The target is a HicB-like antitoxin domain from a Rhodospirillales toxin-antitoxin system. The site is a stretch of beta strands with neighboring loops and a helix, mixing hydrophobic patches with acidic side chains. The binder is a 122-residue nanobody.

Target sequence: MNYTYAVVIETDDLGGFSAFFPDLPGCVGAGDSVEACFQDALDALALHLAGMIEDGDSLPAPTPLSDVEVDPDIQVAAILLASVPVTGRTMRVNITMDATLVAAIDGVTSNRSAWLADAALRALRSNR

Starting nanobody: QVQLVESGGGLVQPGGSLRLSCAASGFISGVAVMGWYRQAPGKQRELVARFSSKSFTLYADSVKGRFTISGDNAKNTVYLQMNSLKPEDTAVYYCNAIEFEYGDPFRIKRYWGQGTQVTVSS

Predicted complex (target, then binder):
Amino acid sequence: MNYTYAVVIETDDLGGFSAFFPDLPGCVGAGDSVEACFQDALDALALHLAGMIEDGDSLPAPTPLSDVEVDPDIQVAAILLASVPVTGRTMRVNITMDATLVAAIDGVTSNRSAWLADAALRALRSNR
Amino acid sequence: QVQLVESGGGLVQPGGSLRLSCAASGFISGVAVMGWYRQAPGKQRELVARFSSKSFTLYADSVKGRFTISGDNAKNTVYLQMNSLKPEDTAVYYCNAIEFEYGDPFRIKRYWGQGTQVTVSS
Repeated sequence: MNYTYAVVIETDDLGGFSAFFPDLPGCVGAGDSVEACFQDALDALALHLAGMIEDGDSLPAPTPLSDVEVDPDIQVAAILLASVPVTGRTMRVNITMDATLVAAIDGVTSNRSAWLADAALRALRSNR
Repeated sequence: QVQLVESGGGLVQPGGSLRLSCAASGFISGVAVMGWYRQAPGKQRELVARFSSKSFTLYADSVKGRFTISGDNAKNTVYLQMNSLKPEDTAVYYCNAIEFEYGDPFRIKRYWGQGTQVTVSS
């Protein structure tokens, strides 16, 4: 699933850039440019969210970009939306399904498990 | 009140090696990004290397392949191994730490060491 959070990139004007997520304490990035720092922040975000999901923690609601406020002493280089796909650890599950349905699935895919996981993701996204 | 203390500087011949260390004399309780900056005579202080708590490392292009930053998360200590030293590496090397304090308002605390001199004489 894709998750989106605001990230603030600050600079010390000495070639150092740091990224932090107002909604995700402990999720930080670093770089020697805005672009490098943002890429590091994306990697950090993916790891941070995967860890929260694995631990069973609820994910915080994202603060809208327009509502992000920082201490005026922070020298902001950018405020951006960071969006990352998060895949949890795969887990073996045993299920029982109608054999005719299983055959129909096998008729459209060579990887039953991947097809089912994708179908479940689409069903969750249809917003209930 | 956190103070950063650098050590390991000195005089070395070109091609030589030095290992810098930086230890916090107080307690950094928050999330930190630590690193090394340097200032050569007549120049502005510049980034050399950075280390984040999740094992991301960054190096200035001028030191890539020669310098290695490492750290011990439990001890708030960062090291800079400097190999294949060149005269242009001559500078005062400063340890830096950035602590992120989550609250209202969100704050950043910056810590600098007093510096350690590295001299590479040709």

Residues are numbered sequentially along each chain, without an antibody numbering scheme. All structures and effects on binding here are computed from a model of the interface; none is measured. Each mutant is built on and compared with the best design so far, called the working design.

## Mutant 1: F56P+L58Q

Is F56P+L58Q harmful or helpful to the complex?

Result: Harmful, the prediction says. In the binder's CDR2, Phe56 packs against target Asp40 and Leu47, while Leu58 rests on target Gly31. The mutant has no reliable docked position. Replacing two hydrophobic side chains with a rigid proline and a polar glutamine may weaken this patch, though their effects cannot be separated.

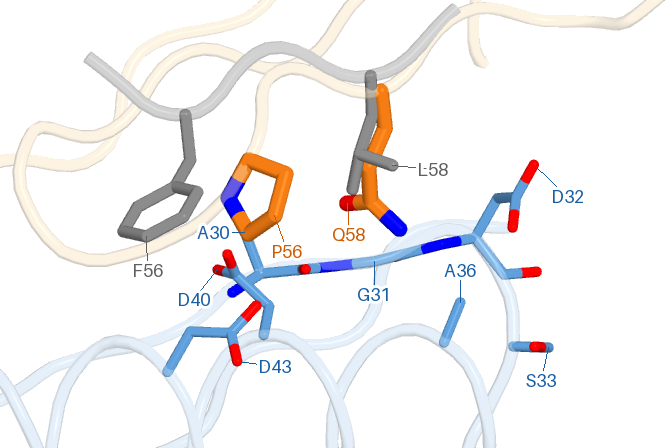
F56P+L58Q is overlaid on the earlier pose near target Gly31 and Asp40, with old side chains gray, new ones orange and target residues blue. In every panel, a dashed line is a polar contact in that particular model; a bond that most other predictions lack is treated as absent in the text.

## Mutant 2: Y102G

Should Y102G go into the affinity-maturation round?

Result: No; it is predicted to undermine binding. Binder Tyr102, in CDR3, lies against target Pro25, a favorable pairing of rings. With glycine, the model cannot place the binder confidently. Lost packing and a more flexible loop are both plausible causes.

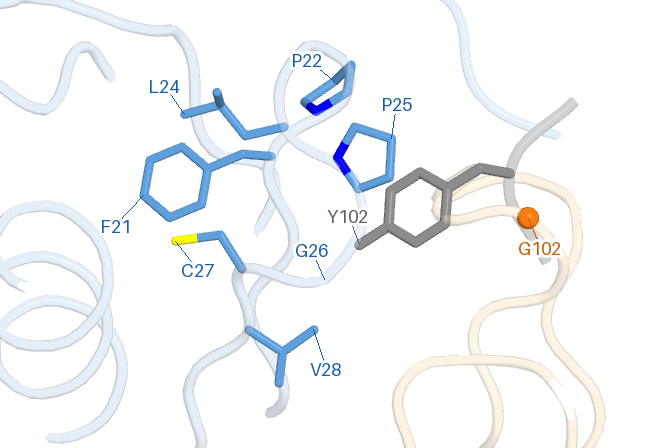
Y102G is overlaid on the earlier pose beside target Pro22, Pro25 and Gly26.

## Mutant 3: V33A+R50E

Following V33A+R50E, how does the binder compare with the working design?

Result: It is expected to bind worse. Binder Val33, in CDR1, only grazes target Val28 and Ala30, and Arg50, in CDR2, hydrogen-bonds to target Ser18. No dependable pose emerges for the mutant. Reversing a positive charge beside an acidic target is a reasonable suspect, but neither mutation is tested alone.

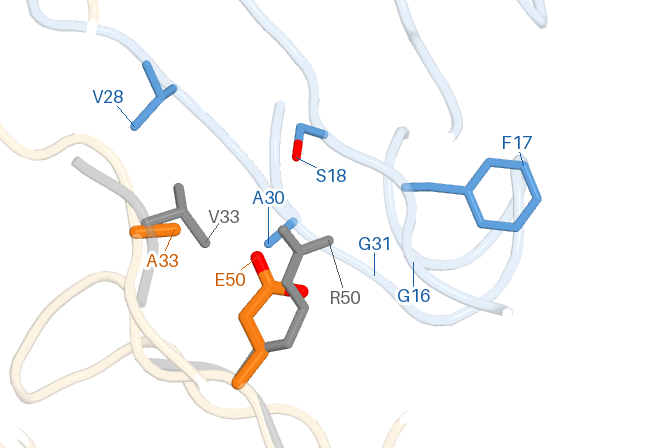
V33A+R50E is overlaid on the earlier pose near target Ser18, Val28 and Ala30.

## Mutant 4: F106L

Claim: the F106L mutant and the working design bind about equally. True or false?

Result: False; the mutant is predicted to bind better. In CDR3, Phe106 packs only on target Phe20. Leucine also reaches target Pro22 and Val70, and its backbone hydrogen-bonds to the backbone of target Glu69 and Asp71. The smaller, branched side chain may fit this hydrophobic patch more comfortably. F106L joins the working design.

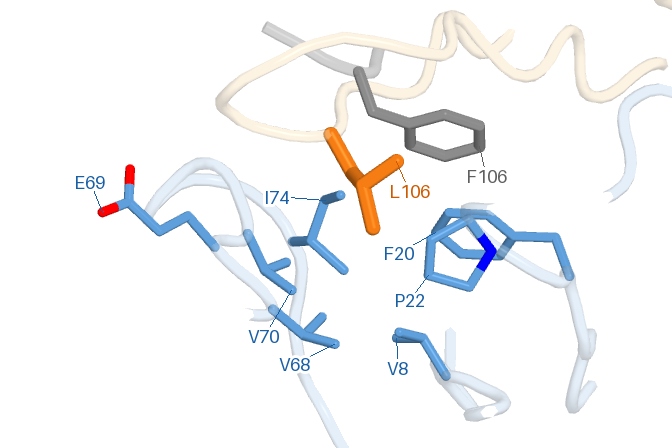
F106L is shown among target Phe20, Pro22, Glu69 and Val70.

## Mutant 5: F100Y

Does F100Y help or harm the complex?

Result: It harms the modelled binding. Either ring at this CDR3 position packs on target Phe20 and Val28, and the added hydroxyl finds no partner in this mutant. Nearby, binder Tyr102 loses a hydrogen bond to the backbone of target Gly26, which may contribute. Phenylalanine stays in place.

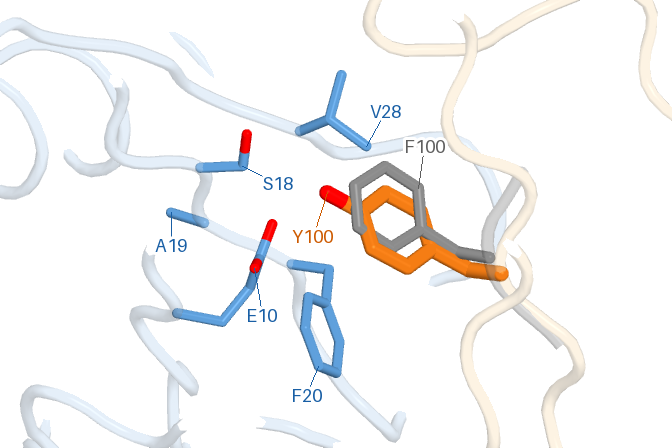
F100Y is shown beside target Ser18, Phe20 and Val28.

## Mutant 6: R110T

Does R110T belong in the affinity-maturation round?

Result: No; predicted binding falls sharply. Binder Arg110, in CDR3, forms a salt bridge with target Glu10, hydrogen-bonds to the backbone of target Thr11 and packs on Asp12. With threonine, the binder's placement becomes uncertain. A short, neutral side chain presumably cannot replace arginine's reach and charge on this acidic stretch.

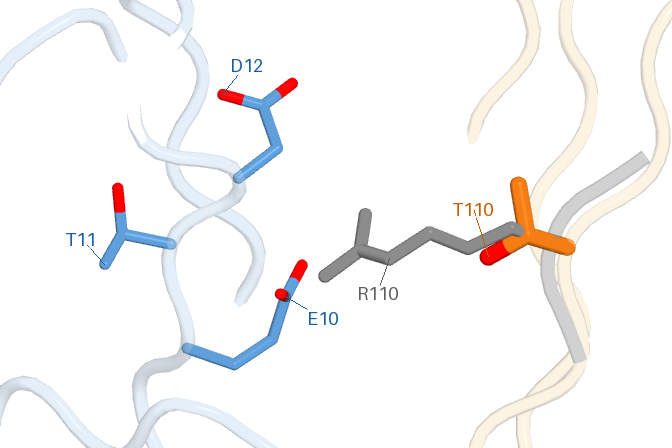
R110T is overlaid on the earlier pose beside target Glu10, Thr11 and Asp12.

## Mutant 7: V31G+A32Y

After V31G+A32Y, how does binding compare with that of the working design?

Result: It is predicted to be better. In CDR1, Val31 has no steady target contact, and Ala32 packs on target Val28. Afterward, Gly31 just brushes target Gly26 and Val28, and Tyr32 only skims Val28. These light contacts do not explain the gain, and neither mutation can take sole credit. Both are carried forward.

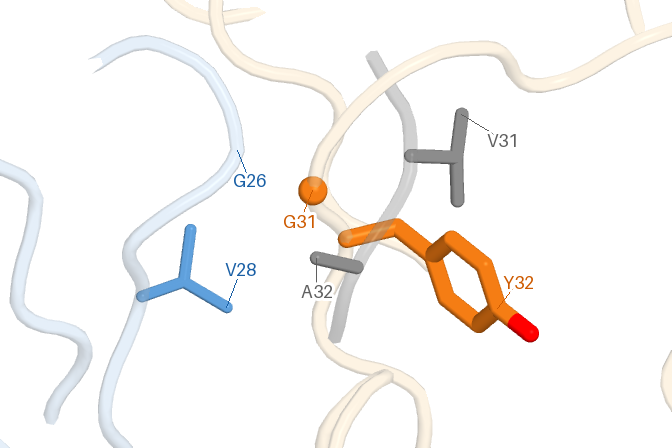
V31G+A32Y is shown near target Gly26 and Val28.

## Mutant 8: R50G+Y102R

Claim: R50G+Y102R leaves binding about the same. True or false?

Result: False; the mutant is expected to bind far worse. In the working design, Arg50 hydrogen-bonds to target Ser18, while Tyr102 covers target Pro22 and Pro25 and bonds to the Gly26 backbone. The mutant yields no trustworthy pose. Losing both the polar contact and the ring packing probably matters, but their shares are unknown.

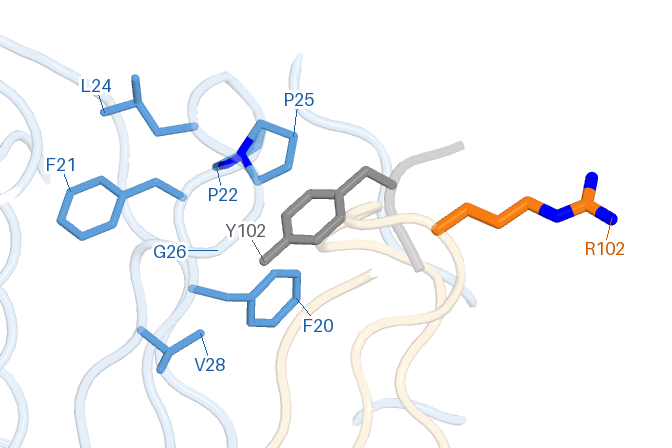
Y102R is overlaid on the earlier pose near target Pro22, Pro25 and Gly26.

## Mutant 9: K54R+F100L

Is K54R+F100L helpful or harmful to the complex?

Result: Neither; the prediction is roughly neutral. Lys54, in CDR2, hardly reaches target Gly26 and His48, whereas arginine packs on target Val28, Gly29 and Ala44 and forms a salt bridge with Asp40. Binder position 100 leaves target Ser18, Phe20 and Val28 for Pro22 and Pro25.

The whole binder shifts. Its Ile28, Val33 and Leu47 gain packing, but framework Tyr37 loses its hold on target Asp12 and Leu14. Gains and losses appear to cancel, and the working design is unchanged.

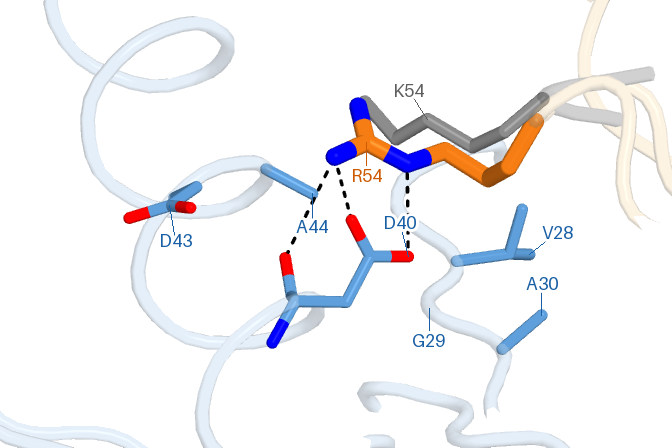
K54R is shown near target Val28, Asp40 and Ala44, with the old binder overlaid on the new pose.

## Mutant 10: L106D+R110T

Should L106D+R110T go forward to affinity maturation?

Result: No; it greatly weakens predicted binding. The pair removes leucine from target Phe20, Pro22 and Val70, and arginine from target Glu10. No convincing pose remains. Aspartate seems ill suited to a hydrophobic patch bordered by acids, but R110T is already very damaging alone, so the cost of L106D is unknown.

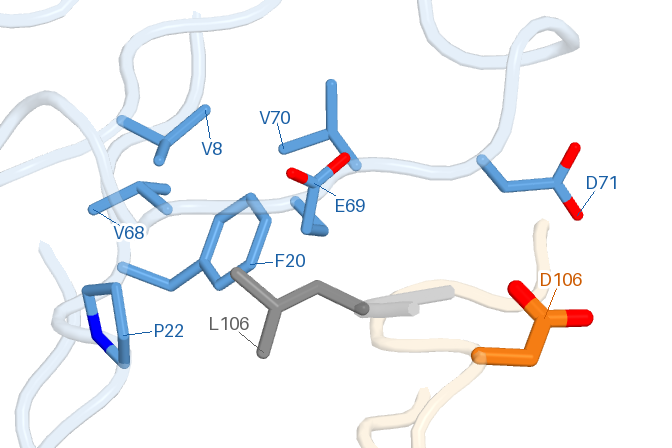
L106D is overlaid on the earlier pose among target Phe20, Pro22, Glu69, Val70 and Asp71.

## Mutant 11: K54N+F100Y

With K54N+F100Y, how does the binder compare with the working design?

Result: It binds better in the model. Asn54 replaces lysine's glancing contacts with a hydrogen bond to the backbone of target Val28. Tyr100 keeps the packing on target Phe20 and Val28 and hydrogen-bonds to Ser18, while binder Arg50 switches from Ser18 to the backbone of target Phe17.

F100Y alone fares worse in mutant 5, before the CDR1 changes, so its value may depend on its surroundings, or Asn54 may supply the gain. Both mutations enter the working design.

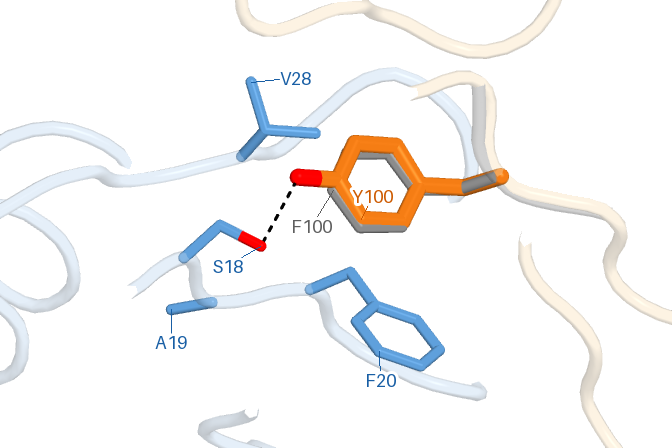
F100Y is shown next to target Ser18, Phe20 and Val28.

## Mutant 12: Y102W

Claim: the Y102W mutant binds about as well as the working design. True or false?

Result: False; its predicted binding is far worse. Tryptophan keeps tyrosine's packing on target Pro22 and Pro25, adds Leu24, Gly26 and Val28, and hydrogen-bonds to the Phe21 backbone. However, binder Pro105 and Leu106 lose their contacts with target Glu69. The larger ring may pull CDR3 away from that loop, so a side chain can touch more while the interface suffers.

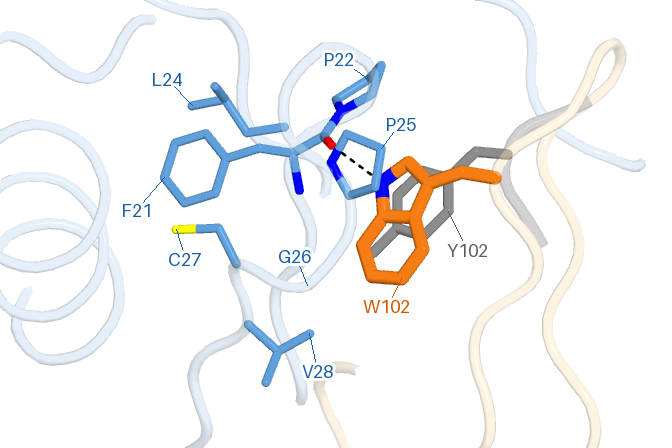
Y102W is shown against target Phe21, Pro22, Pro25 and Val28.

## Mutant 13: F56E+D104T

Does F56E+D104T harm or help the complex?

Result: It is predicted to do considerable harm. Binder Phe56 packs on target Ala30 and Asp40; glutamate loses Ala30 and brings negative charge close to target Asp40 and Asp43. Binder Val33 also loses Ala30. In CDR3, D104T replaces a like-charge encounter with target Glu69 by packing. That looks favorable, making F56E the likelier cause, although neither is isolated.

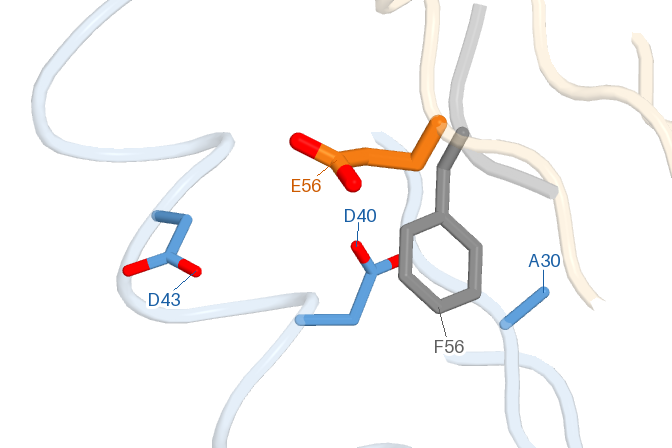
F56E is shown beside target Ala30, Asp40 and Asp43.

## Mutant 14: L106F

Is L106F worth including in affinity maturation?

Result: No; computed binding is much weaker. Phenylalanine retains leucine's packing on target Phe20, Pro22 and Val70 and the backbone bonds to Glu69 and Asp71. Binder Tyr102 even regains its bond to target Gly26. The contacts do not account for the drop, but the preference for leucine agrees with mutant 4.

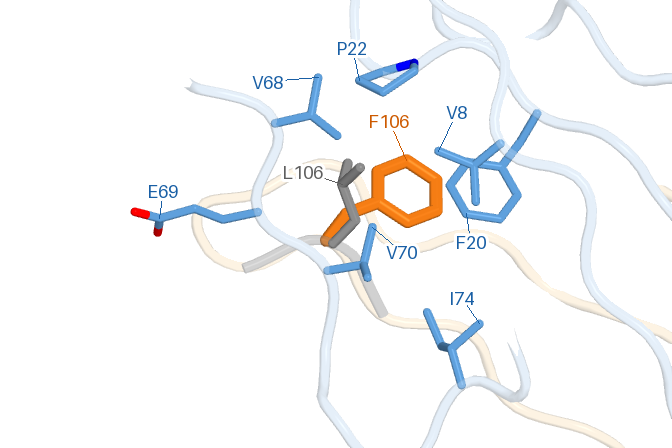
L106F is shown among target Phe20, Pro22, Glu69 and Val70.

## Mutant 15: Y102W+L106F

Following Y102W+L106F, how does the binder measure up to the working design?

Result: It is expected to bind far worse. Trp102 again spreads across the target's Pro25 loop. Phe106 keeps target Phe20 and the Asp71 backbone bond but loses Pro22, Val70 and Glu69. Binder Pro105 also leaves Glu69, and framework Leu47 loses its backbone bond to target Leu14. Each mutation is unfavorable alone, and neither rescues the other.

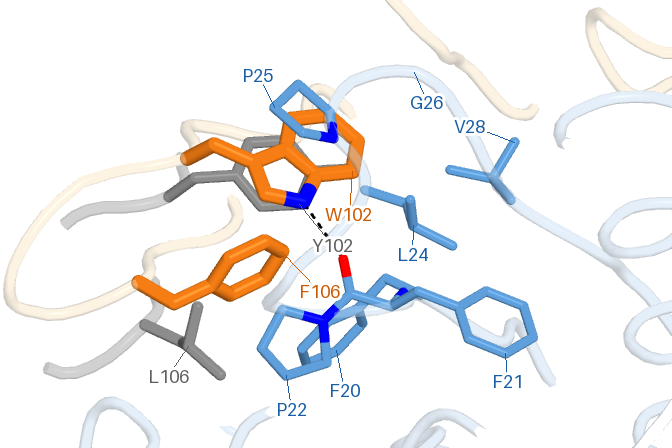
Y102W+L106F is shown near target Phe20, Pro22 and Pro25.

## The design and its target

The best design is mutant 11, carrying V31G+A32Y+K54N+F100Y+F106L. It is predicted to bind far better than the starting nanobody, with a confidently modelled interface.

Final sequence: QVQLVESGGGLVQPGGSLRLSCAASGFISGGYVMGWYRQAPGKQRELVARFSSNSFTLYADSVKGRFTISGDNAKNTVYLQMNSLKPEDTAVYYCNAIEYEYGDPLRIKRYWGQGTQVTVSS

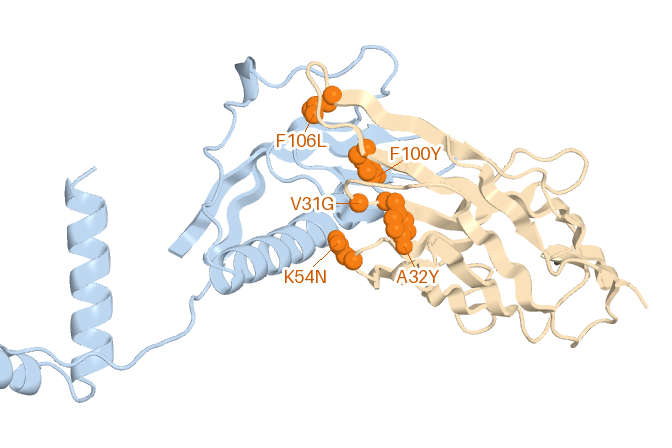
The whole final complex is shown with the target pale blue, the binder pale orange and side chains that differ from the start as orange spheres.

The predictions favor a CDR3 that covers the hydrophobic surface around target Phe20 with carefully sized side chains. They prefer leucine to phenylalanine at binder position 106, and tyrosine to glycine or tryptophan at 102, against target Pro22 and Pro25. Binder Arg110 supplies a long, positive side chain for target Glu10. Binder Ile108 on target Phe20 and Ile74, and Arg107 paired with target Asp71, add contacts that no mutant tests.

In CDR2, the favored design keeps Arg50 for hydrogen bonding and hydrophobic Phe56 and Leu58 over target Ala30. Binder Asn54 with Tyr100, and Gly31 with Tyr32, are supported only as pairs. Framework Tyr37, Leu47 and Trp112 hold the target's Asp12 to Gly15 loop.

The predictions discourage shortening binder Arg110 to threonine, enlarging positions 102 or 106 and, less certainly, adding negative charge near the target's acidic residues. They also favor judging a mutation by the whole interface, since extra contacts at one position can come with losses elsewhere.